User: The target is acyl carrier protein from Tsukamurella, and the sequence may be only one domain of it.
Target sequence: MEESIREIVARHGRLTRAISEVAGGDDLYSLGLTSHAAVNVMLAIEDRFAIEFPDSDMSKNTFGTMDSIVATVHRLAG
Starting binder, a 74-residue minibinder and the first template: NPPIITPAEEARLLRGLVTIGRFAQEEAEEVEDEEEVEEIYERMLEGMREFAAEGGWAESTRQRIIREALRLLQ

Predicted structure:
């Protein structure tokens, strides 16, 4: 699960650092993630895992770190 | 001939646009500088145009739906 999410973030996130160098707690917005890129990540995750983010999880903070993204997806898919 | 947007496609596009706007509003709440707020909203609009362009619909359709998203964001 986490590896697939990292691939999606690498593909859509346009980060300034290689995804292999991004720690789970690193602030993705400080690494170059934009609001537009975050929405593309969200939509790619929805397609990959066959889920839909509820309005309560559609917040900028959900996509703030890899840990937050992974925890949210695990809860929605699990 | 640009494709004609379906209601399901329009709903998905609108959801994405509103989400881009909501994230931009959250970003704007974290800063106090009016010039930074303006830059945030300029980037928001650019992102909305890019997102709406991905489906290949006519520009008038894309502009109408972006305008609707902006109205919903207040």
């Amino acid at each position: 699960m986490e590896e697939s999410i990292r691939e999606i973030v690498a593909r859509h996130g346009r980060l300034t650092r290689a995804i292999s160098e991004v720690a789970g707690g690193d602030d993705l917005y400080s690494l170059g993630l934009t609001s537009h890129a975050a929405v593309n990540v969200m939509l790619a995750i929805e397609d990959r895992f066959a889920i839909e983010f509820p309005d309560s999880d559609m917040s900028k903070n959900t996509f703030g770190t890899m840990d937050s993204i992974v925890a949210t997806v695990h809860r929605l898919a699990g | 001939n640009p494709p004609i947007i379906t209601p399901a496609e329009e709903a998905r596009l609108l959801r994405g646009l509103v989400t881009i706007g909501r994230f931009a509003q959250e970003e704007a709440e974290e800063v106090e500088d009016e010039e930074e707020v303006e830059e945030i909203y300029e980037r928001m609009l650019e992102g909305m145009r890019e997102f709406a362009a991905e489906g290949g619909w006519a520009e008038s359709t894309r502009q109408r739906i972006i305008r609707e998203a902006l109205r919903l964001l207040q």
All structures and effects discussed here are computed, the effects from how a structure prediction model rates the interface, and no experiment has confirmed any of them.
Tell me if Leu72 to Ala compromises binding.

Model: It doesn't; predicted binding is about the same. Leu72 lies in the binder's third helix and has no steady contact with the target, and neither does the alanine. Trimming a side chain that the target never meets probably leaves the interface as it was. The template stays as it is.

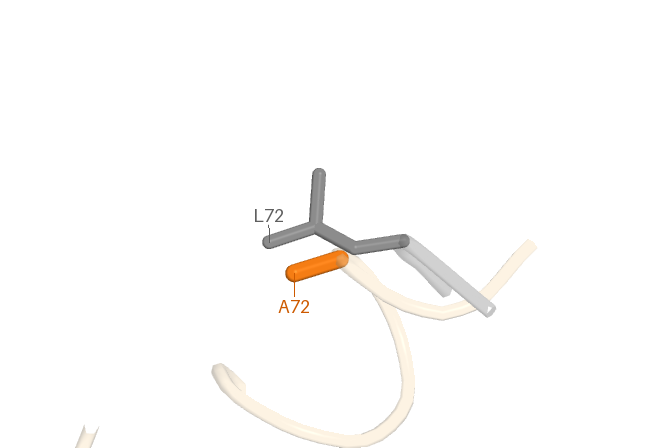
Leu72 to Ala, with the old side chain in gray and the new one in orange; no target residue, which would be blue, is close enough to be drawn. In every panel, a dashed line is a polar contact in that particular model; the description keeps to bonds found in a majority of the models.

User: True or false: Arg12 to Ile together with Arg15 to Phe would cost the binder some of its binding to the target.

Model: True, and the predicted loss is large. Both arginines sit in the binder's first helix. In the template, Arg12 forms a salt bridge with the target's Asp47. Arg15 forms another with the target's Glu46, hydrogen-bonds to the backbone of Phe53 and rests against Met58. With the substitutions, the model can't place either new side chain reliably. Two positive charges facing acidic residues are gone, which likely hurts, though this mutant can't divide the blame between them. The template is kept.

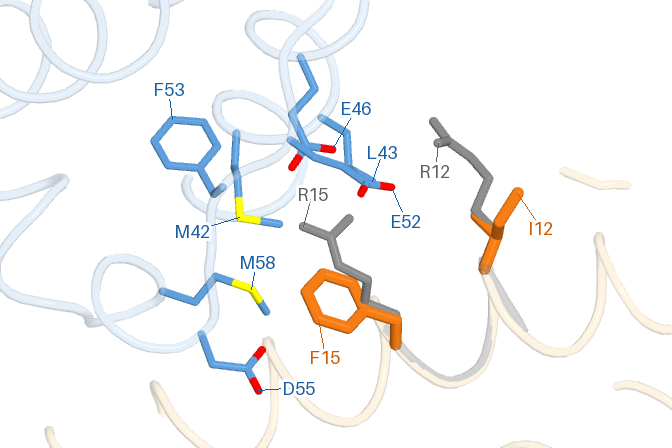
Arg12 to Ile and Arg15 to Phe, laid onto the earlier design's pose, near the target's Glu46, Phe53, Asp55 and Met58.

User: Please excuse the basic question, but what does Phe51 to Val do to affinity for the target?

Model: It reduces it, according to the prediction. Phe51, in the binder's second helix, packs against the target's Leu43. Valine loses that contact and only grazes the target's Asn40. Elsewhere, the binder's Glu27 picks up a salt bridge with the target's Lys60, but that doesn't make up the difference. Valine is probably too small to fill the space beside this greasy patch. Phe51 stays in the template.

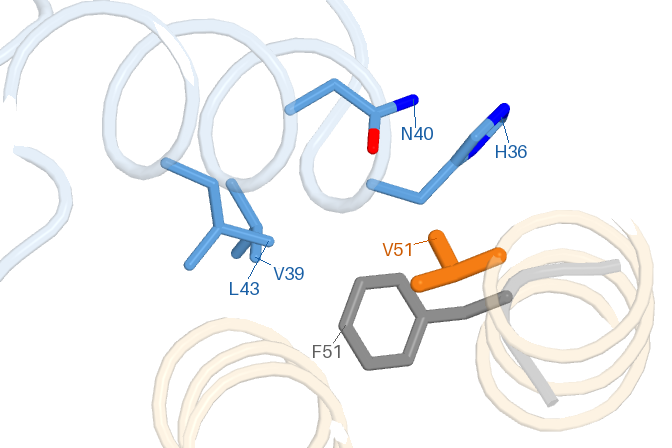
Phe51 to Val, near the target's His36, Val39, Asn40 and Leu43.

User: Predict the outcome of Ala11 to Pro on complex formation with the target.

Model: The substitution is predicted to leave complex formation essentially unaffected. Position 11 is in the first helix but has no steady contact with the target, before or after. Proline often disturbs helices, yet no cost shows up here, perhaps because the residue takes no part in the interface. The template doesn't change.

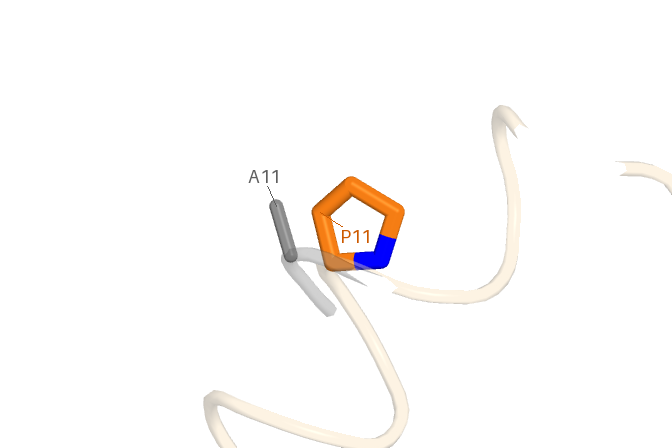
Ala11 to Pro, with no target residue close enough to be drawn.

User: Tell me if Arg15 to Ser combined with Phe23 to Ala compromises binding.

Model: Yes, binding is predicted to be badly compromised. Arg15 brings its salt bridge to the target's Glu46 and its hydrogen bond to the Phe53 backbone. Phe23, further along the same helix, is buried among the target's Ser35, Ala38, Val39, Met58, Ser59, Lys60 and Phe63. Neither replacement gets a dependable position in the model. The mutant gives up a charge and a large aromatic surface at once, a likely reason for the drop, but it can't say which matters more. The template holds.

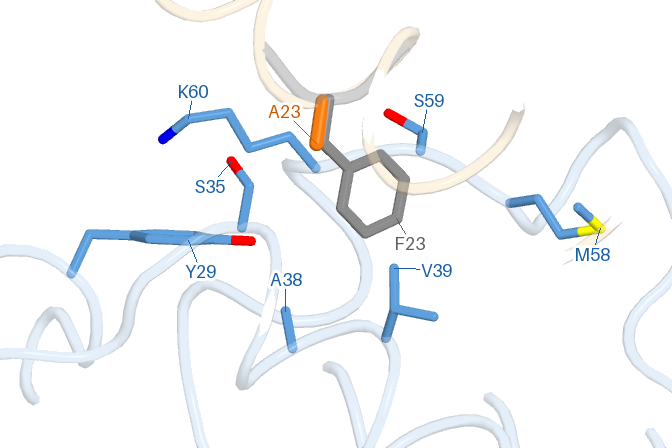
Phe23 to Ala, laid onto the earlier design's pose, near the target's Ser35, Val39, Met58 and Lys60.

User: True or false: Gly16 to Leu would cost the binder some of its binding to the target.

Model: True, some binding is predicted to be lost. Gly16 is on the first helix, where it makes only slight contact with the target's Val39. Leucine would add greasy surface, but the model doesn't settle on a position for it. The helix probably runs too close to the target here to leave room for a bulky side chain. Gly16 remains in the template.

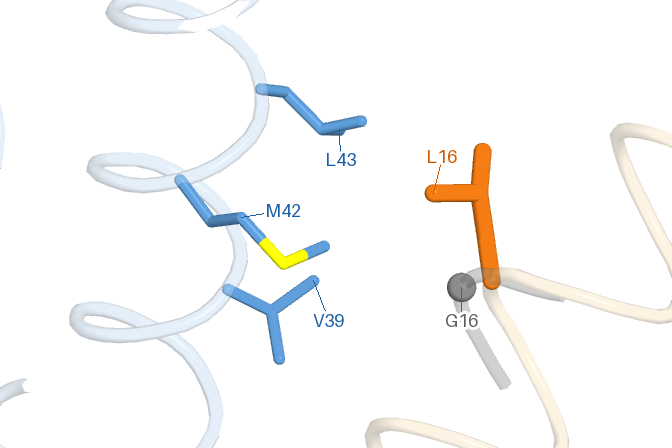
Gly16 to Leu, near the target's Val39, Met42 and Leu43.

User: Please excuse the basic question, but what does the pair Arg12 to Asn and Ile20 to Glu do to affinity for the target?

Model: The predicted affinity goes down. Arg12 holds the target's Asp47 through a salt bridge, while Ile20, two turns further along the helix, packs against the target's His36 and Val39. In the mutant, neither asparagine nor glutamate is placed with confidence. One substitution removes a charge that has a partner, and the other puts a charge where a greasy side chain was, so either could plausibly be at fault. The template is unchanged.

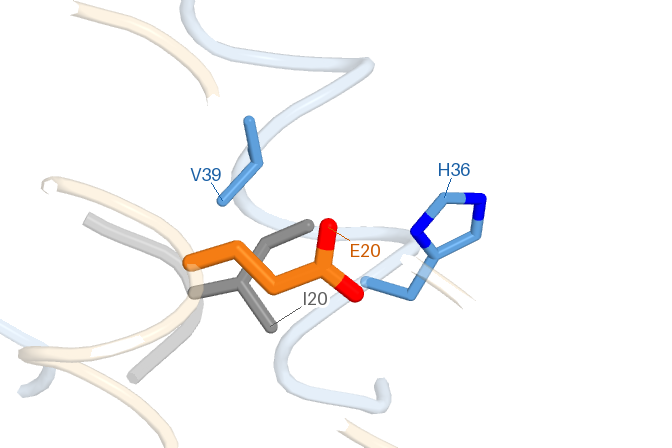
Ile20 to Glu, near the target's His36 and Val39.

User: Predict the outcome of Arg15 to Asn plus Glu26 to Gln on complex formation with the target.

Model: Complex formation is predicted to be strongly disfavoured. Arg15 loses its contacts with the target's Glu46, Phe53 and Met58. Glu26, also in the first helix, had hydrogen-bonded to the backbone of the target's Lys60 and packed against that residue. Neither new side chain has a trustworthy position. Both substitutions swap a charged group for a neutral one, which may explain the loss, though their shares can't be separated. The template carries on as before.

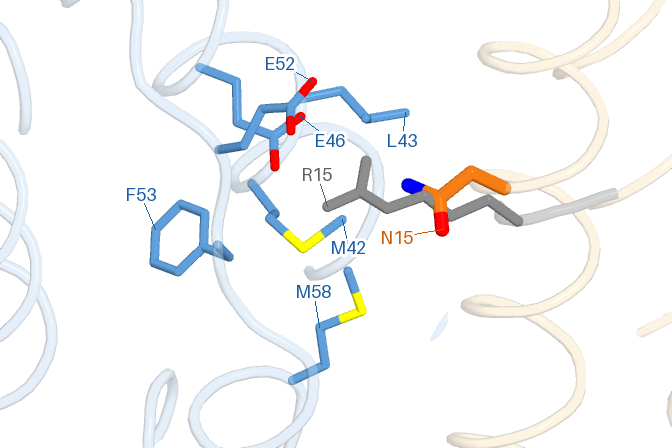
Arg15 to Asn, near the target's Glu46, Phe53 and Met58.

User: Tell me if Ser60 to Ala compromises binding.

Model: No, predicted binding is intact, at about the template's level. Ser60 is in the third helix and has no steady contact with the target; nor does alanine. Losing one small polar group away from the interface probably matters little. The template keeps Ser60.

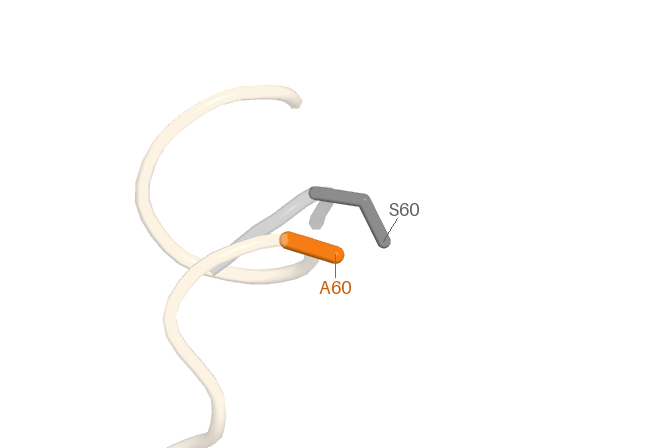
Ser60 to Ala, with no target residue close enough to be drawn.

User: True or false: Gly47 to Asn with Glu68 to Lys would cost the binder some of its binding to the target.

Model: False; the mutant is predicted to gain a great deal of binding. Gly47, in the second helix, just brushes the target's His36. Asparagine hydrogen-bonds to the target's Ser35 and to the backbone of His36, and packs against His36 as well. Nearby, the binder's Ile20 now reaches Ser35 and its Glu54 reaches His36, while Phe23 gives up Met58. Position 68, in the third helix, has no steady contact either way. A polar side chain where there was none is the likelier source of the gain, but the two substitutions were not tested apart. This mutant becomes the new template, with Asn47 and Lys68.

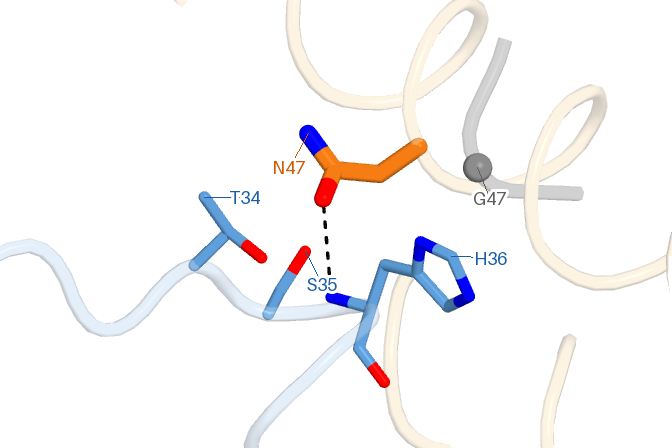
Gly47 to Asn, near the target's Thr34, Ser35 and His36.

User: Please excuse the basic question, but what does Phe51 to Arg do to affinity for the target?

Model: It lowers the predicted affinity sharply. In the new template, Phe51 packs against the target's His36, Val39, Asn40 and Leu43. The model finds no reliable place for the arginine. A charged side chain is probably a poor match for a spot lined partly by Val39 and Leu43. The template retains Phe51.

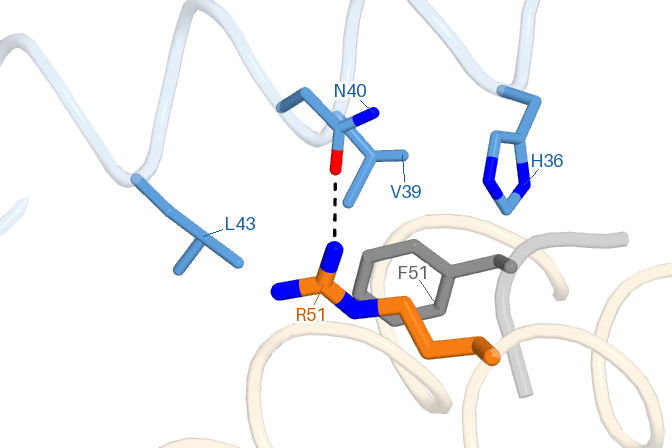
Phe51 to Arg, near the target's His36, Val39, Asn40 and Leu43.

User: Predict the outcome of Arg15 to His on complex formation with the target.

Model: Complex formation is predicted to be heavily disfavoured. This mutant tests position 15 by itself. Arginine's salt bridge to the target's Glu46, its hydrogen bond to the Phe53 backbone and its packing on Met58 are all replaced by a histidine the model can't position with confidence. Histidine is mostly uncharged at neutral pH, so it is likely a weak substitute opposite a glutamate. Arg15 stays.

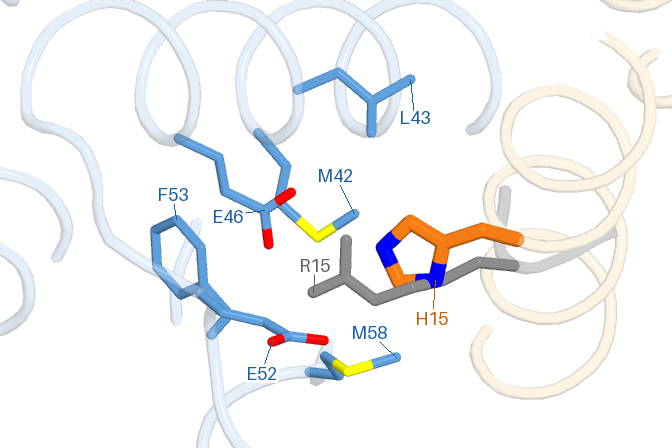
Arg15 to His, near the target's Glu46, Phe53 and Met58.

User: Tell me if Arg22 to Tyr along with Glu26 to Ser compromises binding.

Model: Yes, severely, by the prediction. In the template, Arg22 forms a salt bridge with the target's Asp55, and Glu26 packs against Ser59 and hydrogen-bonds to the backbone of Lys60. Tyrosine still hydrogen-bonds to Asp55 and packs against it and Met58, but serine makes only a faint contact with Ser59. Arg15 and Phe23 pick up some packing, while the binder's Asn47 loses its hydrogen bonds to Ser35 and His36. Swapping a salt bridge for an uncharged hydrogen bond may be part of the cost, but the pair can't be untangled. The template stands.

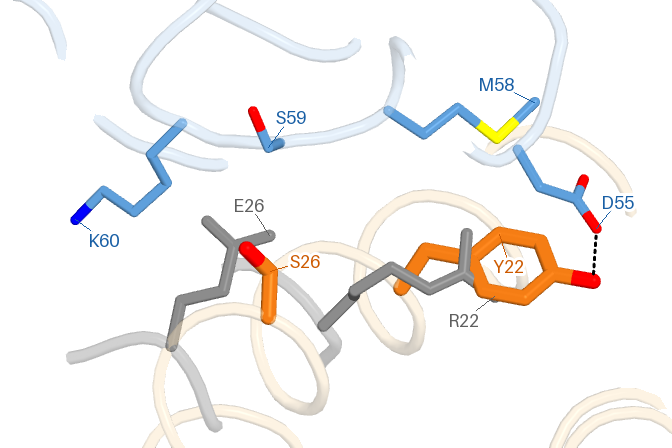
Arg22 to Tyr and Glu26 to Ser, near the target's Asp55, Met58, Ser59 and Lys60.

User: True or false: Arg12 to Met would cost the binder some of its binding to the target.

Model: True, a loss of binding is predicted. Arg12 packs against the target's Leu43 and forms a salt bridge with its Asp47. Methionine keeps only a trace of the Leu43 contact and has nothing for Asp47. Its length and greasiness apparently don't compensate for the missing positive charge. The template keeps Arg12.

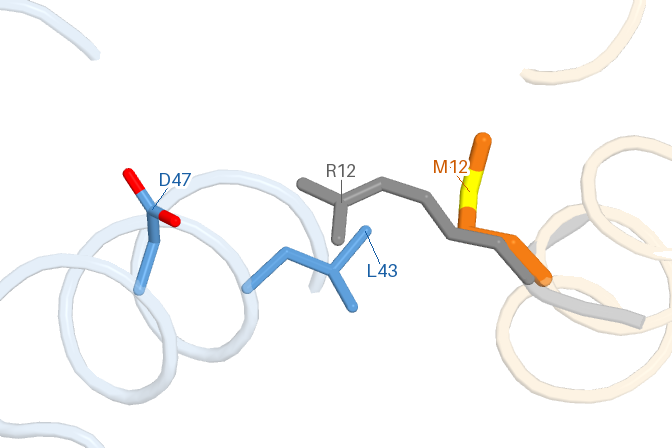
Arg12 to Met, near the target's Leu43 and Asp47.

User: Please excuse the basic question, but what do Arg15 to Tyr and Thr19 to Tyr together do to affinity for the target?

Model: They reduce it greatly in the prediction. Arg15 has its usual partners, Glu46, Phe53 and Met58. Thr19, one turn along, packs against the target's Val39, Met42 and Met58. The model is unsure where either tyrosine goes. Losing the charge at 15 probably contributes, as histidine there was also costly; whether the larger side chain at 19 does harm can't be told from this pair. No change to the template.

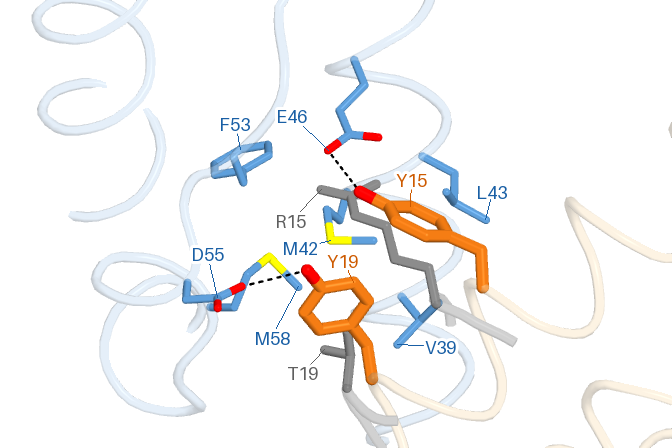
Arg15 to Tyr and Thr19 to Tyr, near the target's Val39, Met42, Glu46 and Met58.

User: Predict the outcome of Glu27 to Leu on complex formation with the target.

Model: Complex formation is predicted to be much less favoured. Glu27, in the first helix, packs against the target's Lys60, and leucine does the same, so the contacts alone don't account for the drop. One possible reason is charge: glutamate suits a neighbouring lysine, and leucine offers it nothing in return. Glu27 is retained.

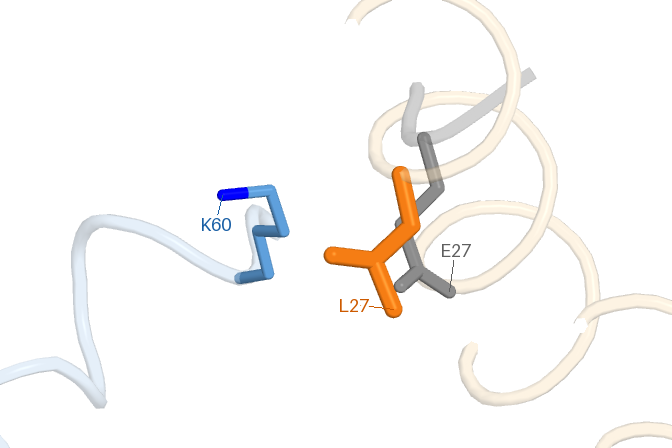
Glu27 to Leu, near the target's Lys60.

User: Tell me if Glu50 to Arg compromises binding.

Model: Yes, binding is predicted to weaken. Glu50 is in the second helix and packs against the target's His36, as the arginine also does. Around it, though, the binder's Phe51 and Glu54 lose their packing on His36, and only Ile20 gains some. The reversed charge may unsettle this cluster. The template goes on with Glu50.

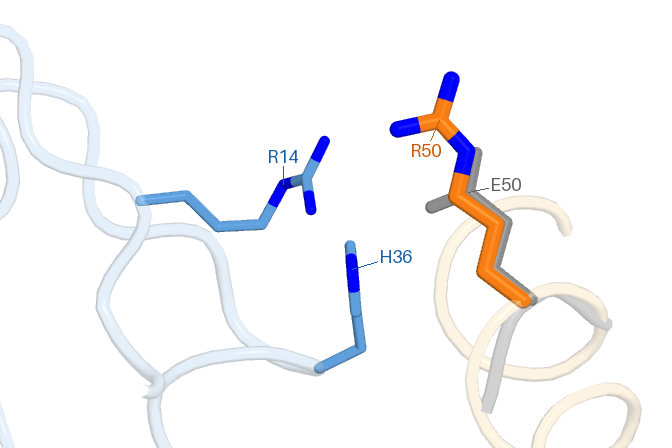
Glu50 to Arg, near the target's Arg14 and His36.

User: True or false: Phe51 to Leu would cost the binder some of its binding to the target.

Model: False; binding is predicted to improve. Phenylalanine packs against the target's His36, Val39, Asn40 and Leu43, whereas leucine keeps only His36 and Val39. The shorter list doesn't explain the gain. Leucine does stay greasy, and it may simply fit better than the flat aromatic ring. Leu51 enters the template.

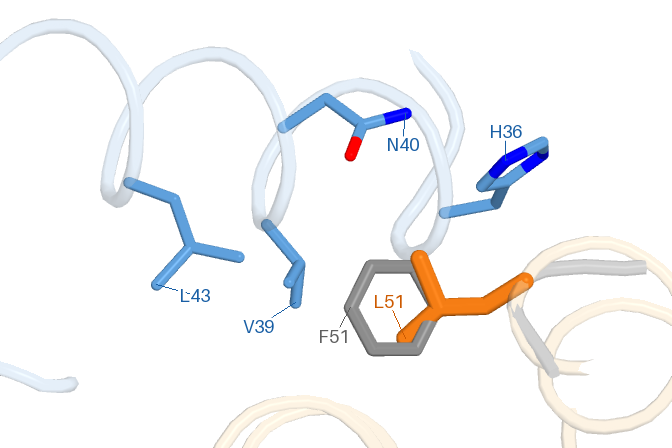
Phe51 to Leu, near the target's His36, Val39, Asn40 and Leu43.

User: Which design is the best overall, and what does this target want from a binder?

Model: The best is the template as it now stands, with Asn47, Leu51 and Lys68, and it is predicted to bind far better than the starting design.
Best design: NPPIITPAEEARLLRGLVTIGRFAQEEAEEVEDEEEVEEIYERMLENMRELAAEGGWAESTRQRIIRKALRLLQ

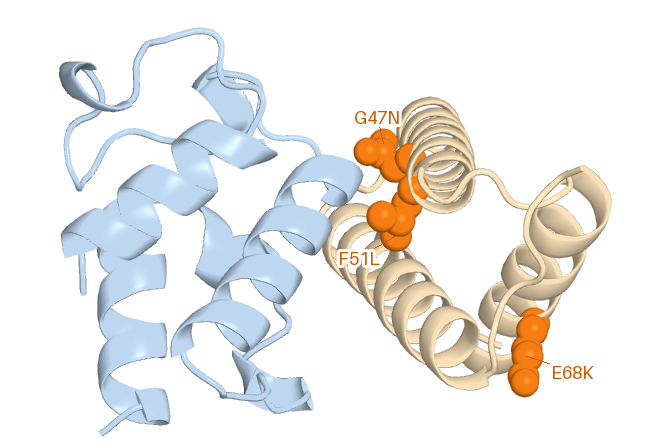
The whole final complex, with the target in pale blue, the binder in pale orange and the side chains that differ from the start as orange spheres.

The predictions favor a first helix that sets positive charge against the target's acidic residues. Arg15, facing Glu46, is the clearest case: histidine alone was very costly, and every mutant that lost this arginine fared far worse. Arg12, facing Asp47, also seems to need its charge, since methionine alone weakened binding. Arg22 pairs with Asp55, but it was only changed together with Glu26, so its own weight is uncertain.

Further along, the target's Lys60 appears to prefer acidic company. Glu27 is supported by its own mutant; Glu26 was only tested alongside other changes. Between these charges, Phe23 and Ile20 supply greasy surface near Ser35 and Val39. Keeping them looks sensible, though neither was tested alone. Gly16 is best left small.

On the second helix, position 51 wants a greasy side chain of the right size: leucine did better than phenylalanine, valine fell short of phenylalanine, and arginine was strongly disfavoured. Asn47 offers hydrogen bonds to Ser35 and His36, and is the likely, though unproven, source of the largest gain. Glu50 is better left acidic; it and Glu54 both hydrogen-bond to His36 in the final model.

What to avoid, then, is neutralising the arginines that face acidic residues, putting charge into greasy spots, and adding bulk where the helix runs close to the target. Positions 11, 60 and 72, which don't touch the target, tolerated the changes tried, so they offer little leverage on predicted binding.